Client: The target is a cyclic nucleotide-binding domain-containing protein, or possibly one domain of it: MGYEAINLIDKFARIDAQWSPRVVAEMNDVQFKLAKIEGEFIWHRHDDTDEVFIVIEGRLVLEFRDGRVELGSGEMFVVPRGVEHRPIADGECRIMLVEPRGVVNTGDAGGDRTAPNDLWV

The starting minibinder is: SSDPDRLYAYVAEAKNSPPVGINYELYQPYPLALSPGGGEEKRFVFFLDDAERKLFAYDNATEETYKLSEEAVDVLKRAYAAKRAQ

Predicted starting complex, target first:
């Protein structure tokens, strides 16, 4: 088996859609995902899992109901489970998300279905 | 009318039905600001399942989600492309 570094710049070049996280590595049950984001997302939370935001390039605001944190390149923040948050990026921001592998839900307003929610790059 | 105005009309129509819950992780999000008729800017995140032709709109002002008609899918795609080209 060869040892090869994962080049994040090369991986970002292969991501052609915004708000479309791509898995680049796993460690145990944790996934490392890259995403390009721009604009304002929804208020949401993850009841069972913490979520790490790492800014690779750009500027990200994580809004909370009672505050906010601003992240530039090389900065990170751990959103604890159950905490509502809203990511906001004024220009395109390149981030890494670190979170456990998700459980695919079946049944919502879109109907019953099973689909993987992780795509690799 | 323009594709952004048409898209807003589909959102308005969708609000005649109760809001719904979705697992947002199953869909591709499209954040988009619309200014219907050149008026006040309204901010949304649209959630698309293109394969099943299903579309939902999250309204940032009300924080509620609505199911749009299948006909709105192609209107979203054109409106998003048009906004990105400006």

Consultant: Every structure and binding effect here is a model's prediction, and nothing has been measured.

Client: What does Y58L do? In the binder's third strand, Y58 rests against target I42 and hydrogen-bonds to the backbone of target W43.

Consultant: It is predicted to destabilize the complex greatly. Leucine still meets I42 but has no hydroxyl for the hydrogen bond, and binder F47 loses touch with target F41. Grease alone seems insufficient here. The starting design remains the current lead.

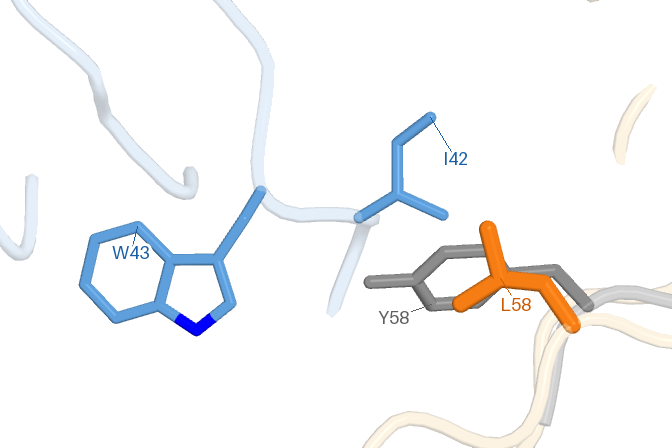
Y58L beside target I42 and W43, with the old side chain gray, the new one orange and target residues blue. Here and below, any dashes link polar atoms that lie close in one sampled model; the text follows the consensus of the predictions, so the two can differ.

Client: And E63K, in the fourth strand? The glutamate lies against target W43 and forms a salt bridge with target R65.

Consultant: That design is far less likely to bind, by the model. Lysine puts a positive charge near R65, probably turning attraction into repulsion, and binder Y58 loses its hydrogen bond as well.

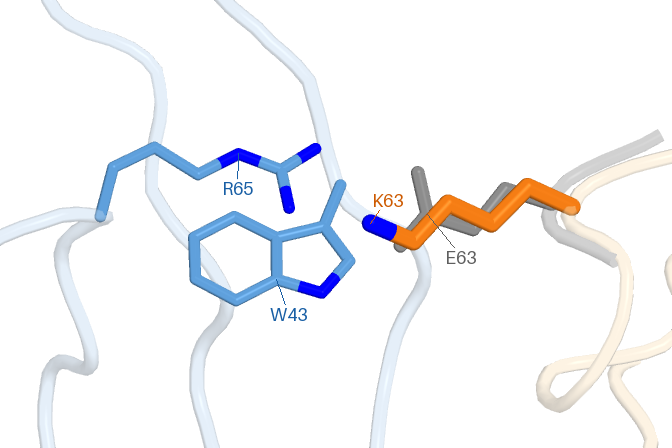
E63K with target W43 and R65.

Client: In the binder's second helix, R84 hydrogen-bonds to target Q18 and pairs with target E38. What about R84Q?

Consultant: Predicted binding is about the same. Glutamine only grazes Q18 and gives up the salt bridge, so those links appear dispensable. With no gain, the swap is not kept.

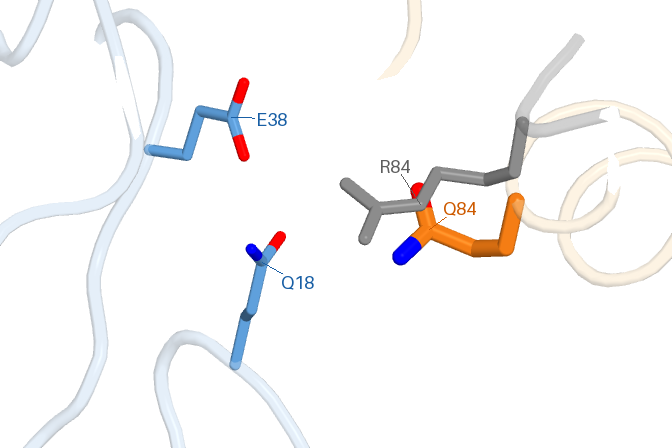
R84Q with target Q18 and E38.

Client: Binder N23 sits in a loop, its backbone hydrogen-bonded to target D108. How does N23W fare?

Consultant: It is expected to hurt badly. Tryptophan just brushes target T106, the D108 bond goes, and binder D49 loses its salt bridge to target R113. The bulky ring may unsettle the loop while gaining little surface.

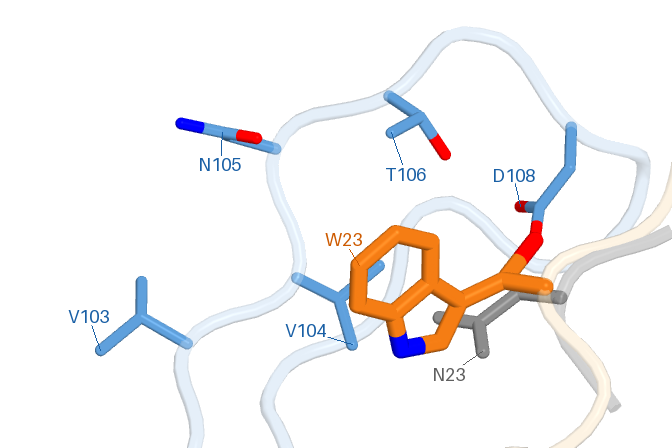
N23W near target V103, V104, N105, T106 and D108.

Client: What happens with N60K? This loop asparagine hydrogen-bonds to target E40.

Consultant: The model predicts a much less stable complex. Lysine bonds to the backbone of E40 without forming a salt bridge. New contacts appear at target H46, but binder V45 leaves target F41 and binder R84 parts from target E38. The longer side chain may disturb the surrounding fit.

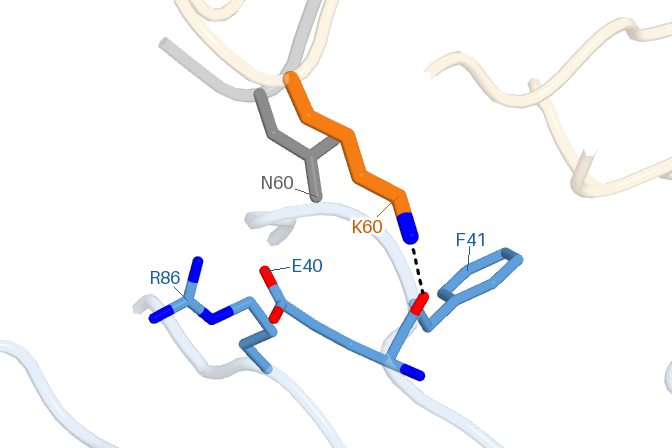
N60K with target E40, F41 and R86.

Client: What about Y58F, at the tyrosine that touches target I42 and the W43 backbone?

Consultant: It is much less likely to bind, by the model. Phenylalanine stays against I42 but cannot make the hydrogen bond. The two residues differ only by a hydroxyl, which is good evidence that this group matters.

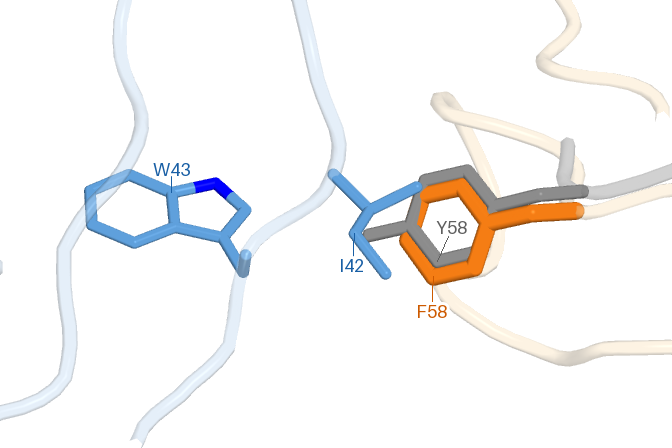
Y58F with target I42 and W43.

Client: Binder Y24, in a loop, nestles against target F41, I42 and H44. What comes of Y24R?

Consultant: The swap is expected to hurt severely. The model cannot place this binder reliably, so there are no new contacts to interpret. A flexible, charged side chain is presumably a poor substitute for a ring on this largely nonpolar patch.

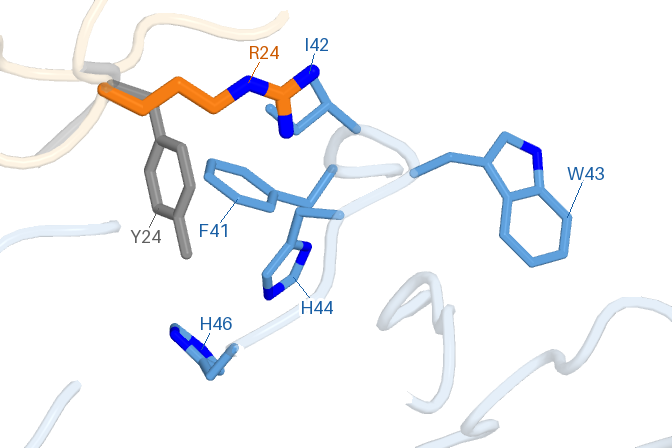
Y24R laid onto the earlier design's pose, with target F41, I42, W43, H44 and H46.

Client: And Q28Y, in the first strand? The glutamine hydrogen-bonds to the backbone of target Q18.

Consultant: This is predicted to be strongly destabilizing. Tyrosine leans on target P116 instead, and that contact apparently cannot make up for the lost hydrogen bond.

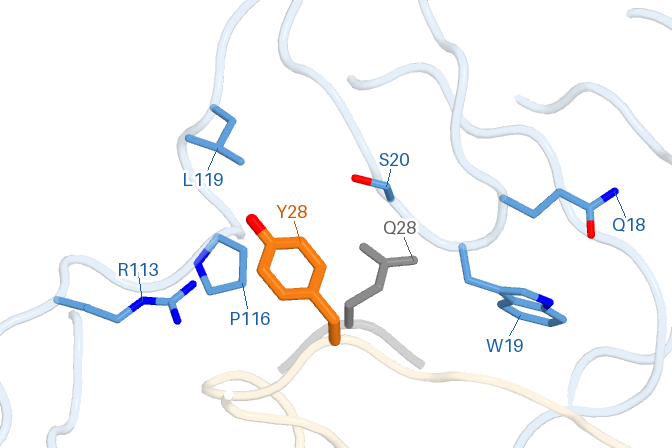
Q28Y among target Q18, W19, S20, R113, P116 and L119.

Client: How does E63R do, replacing the glutamate that meets target W43 and R65?

Consultant: Binding becomes far less likely, by the model, and no dependable arrangement emerges. Both positive residues tried here fare poorly, consistent with repulsion from R65 and the loss of its acidic partner.

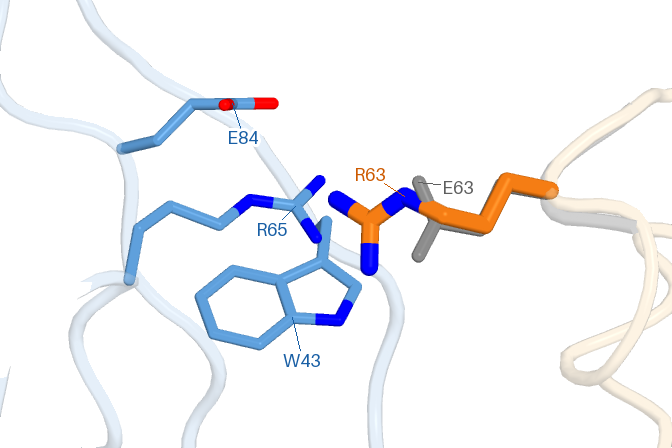
E63R laid onto the earlier design's pose, with target W43, R65 and E84.

Client: What does Y58M do to the tyrosine's hold on target I42 and W43?

Consultant: It is expected to hurt, though less than leucine or phenylalanine. The binder shifts, and methionine finds no lasting contact with the target. It too lacks the hydroxyl, but the contacts don't explain the milder penalty.

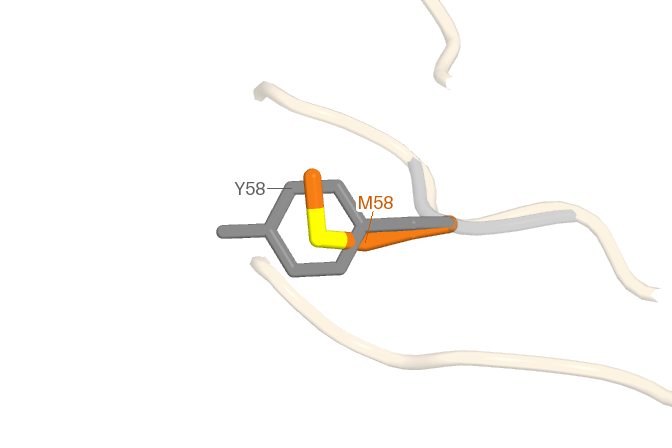
Y58M with the old binder laid onto the new pose, and no target residue close enough to draw.

Client: And Y58R, at that same spot by target I42 and W43?

Consultant: The model predicts a large loss of stability and gives no trustworthy placement. Arginine can donate hydrogen bonds, but its shape and charge probably suit I42 poorly. None of these replacements offers tyrosine's combination of ring and hydroxyl.

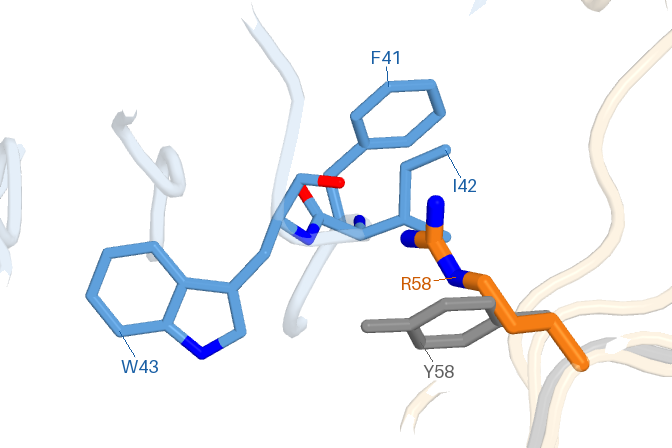
Y58R laid onto the earlier design's pose, with target F41, I42 and W43.

Client: In the second strand, V45 sits against target F41 and I42. What is the outlook for V45Y?

Consultant: That design is far less likely to bind, by the model. Its position on the target is uncertain, so the cause is a guess: tyrosine may be too large for the space valine fills.

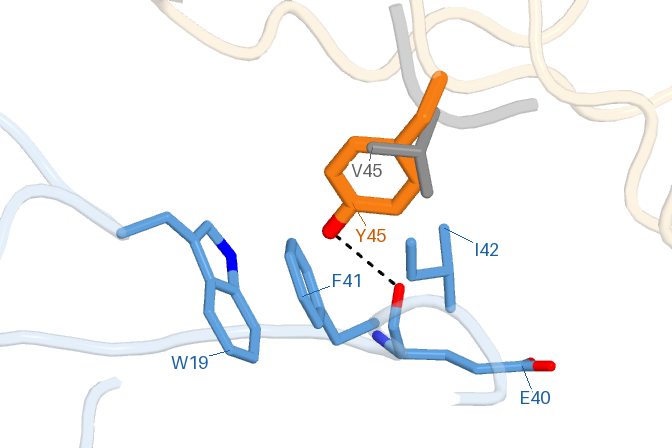
V45Y with target W19, E40, F41 and I42.

Client: Binder R43, on the same strand, forms a salt bridge with target E40 but also lies near the positive target R86. What about R43H?

Consultant: No real change in binding is expected. Histidine rests against E40 without a salt bridge, and binder N60 loses its bond to E40. Relief from repulsion by R86 may offset those losses. The current lead keeps arginine.

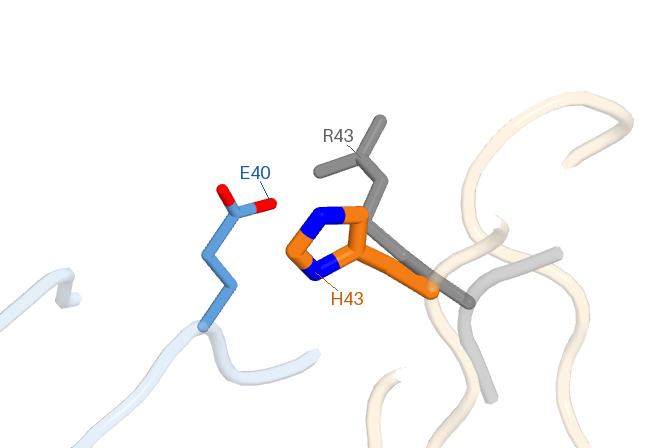
R43H with target E40.

Client: What does Y27F do? This loop tyrosine hydrogen-bonds to target D108.

Consultant: Predicted stability is essentially unchanged, and the swap is set aside. Phenylalanine makes no consistent target contact, so this hydroxyl seems to matter much less than that of Y58.

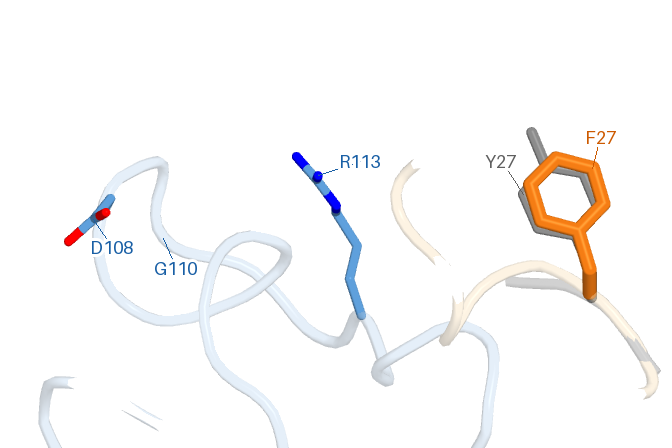
Y27F near target D108, G110 and R113.

Client: How about Y24W, where the tyrosine lies on target F41, I42 and H44?

Consultant: It is expected to help, and this design becomes the current lead. Tryptophan keeps those contacts and reaches target H46. Its broader ring probably covers the patch more fully, which fits the poor showing of arginine here. The backbone bonds from binder N23 to target D108 and binder L26 to target R113 disappear. They also vanish in neutral and poorer designs, so their loss says little.

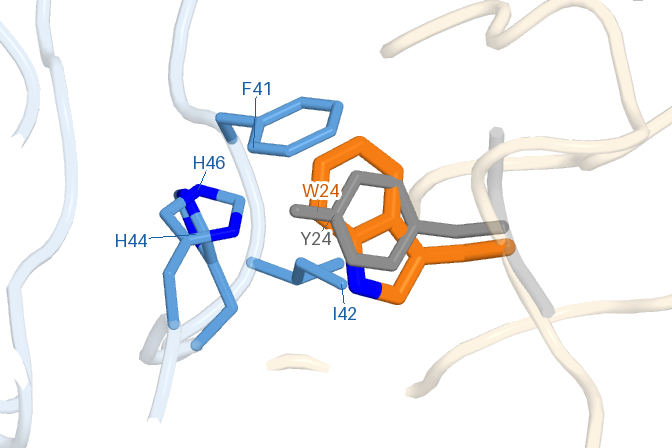
Y24W with target F41, I42, H44 and H46.

Client: With W24 in place, what does F47Y do? This second-strand phenylalanine presses on target F41 and I42.

Consultant: It is predicted to destabilize the complex sharply compared with the current lead, and is dropped. The model settles on no reliable binding arrangement. The added hydroxyl may be crowded, or buried without a partner.

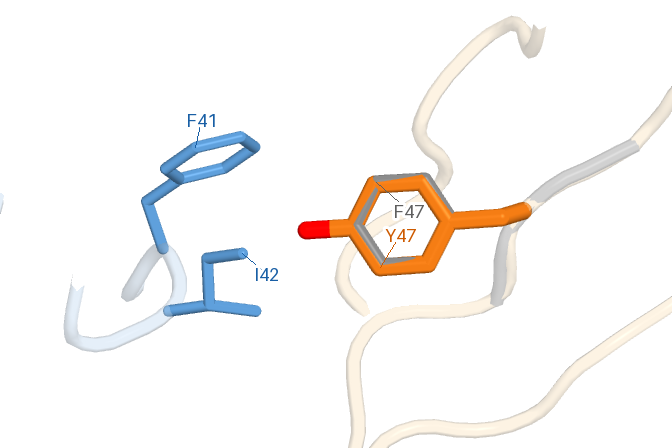
F47Y laid onto the earlier design's pose, with target F41 and I42.

Client: And P31V, also on the W24 design? The proline, in the first strand, touches target W19.

Consultant: This design is more likely to bind, by the model, and takes over as the current lead. Valine keeps W19 and adds target G39, although binder Q28 loses a hydrogen bond that the previous lead makes to the W19 backbone. Valine's branched shape may fill the space better, and it generally suits a strand better than proline does.

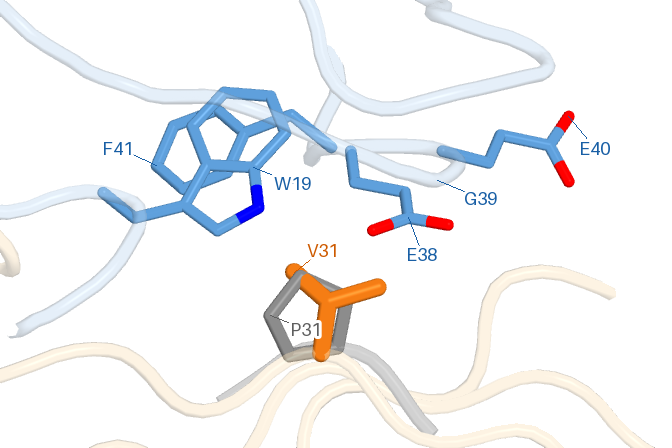
P31V with target W19, E38, G39, E40 and F41.

Client: Which design is best overall?

Consultant: The one carrying Y24W/P31V. It is far more likely to bind than the start, by the model, and its interface is predicted with confidence. Its sequence is: SSDPDRLYAYVAEAKNSPPVGINWELYQPYVLALSPGGGEEKRFVFFLDDAERKLFAYDNATEETYKLSEEAVDVLKRAYAAKRAQ

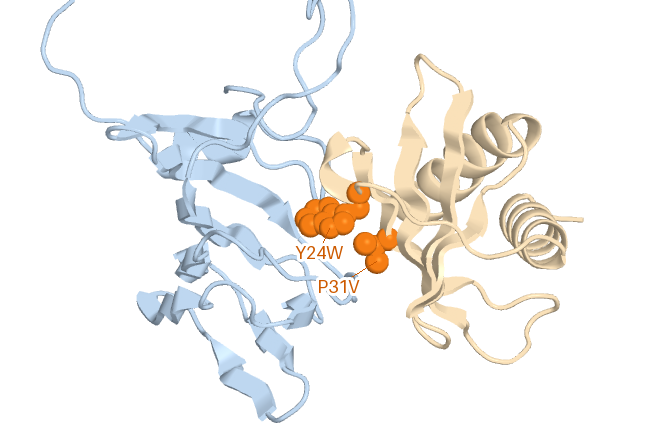
The whole final complex, with the target pale blue, the binder pale orange and the side chains that differ from the start as orange spheres.

Client: So what does this target want from a binder?

Consultant: The predictions favor close nonpolar packing around target F41 and I42. On the binder, that means a broad aromatic at 24, with tryptophan extending to target H44 and H46, a compact valine at 45 and phenylalanine at 47. Beside them, binder P29 and V31 cover target W19.

They also favor particular polar partners: tyrosine at binder 58 for the target's W43 backbone, glutamate at 63 for target R65, glutamine at 28 for the target's Q18 backbone, and asparagine at 60 for target E40. Binder positions 27, 43 and 84 look more forgiving, each on the evidence of a single swap.

What they suggest avoiding in the binder is positive charge at 24, 58, 60 or 63, bulky rings at 23, 28 or 45, and either removing the hydroxyl at 58 or adding one at 47.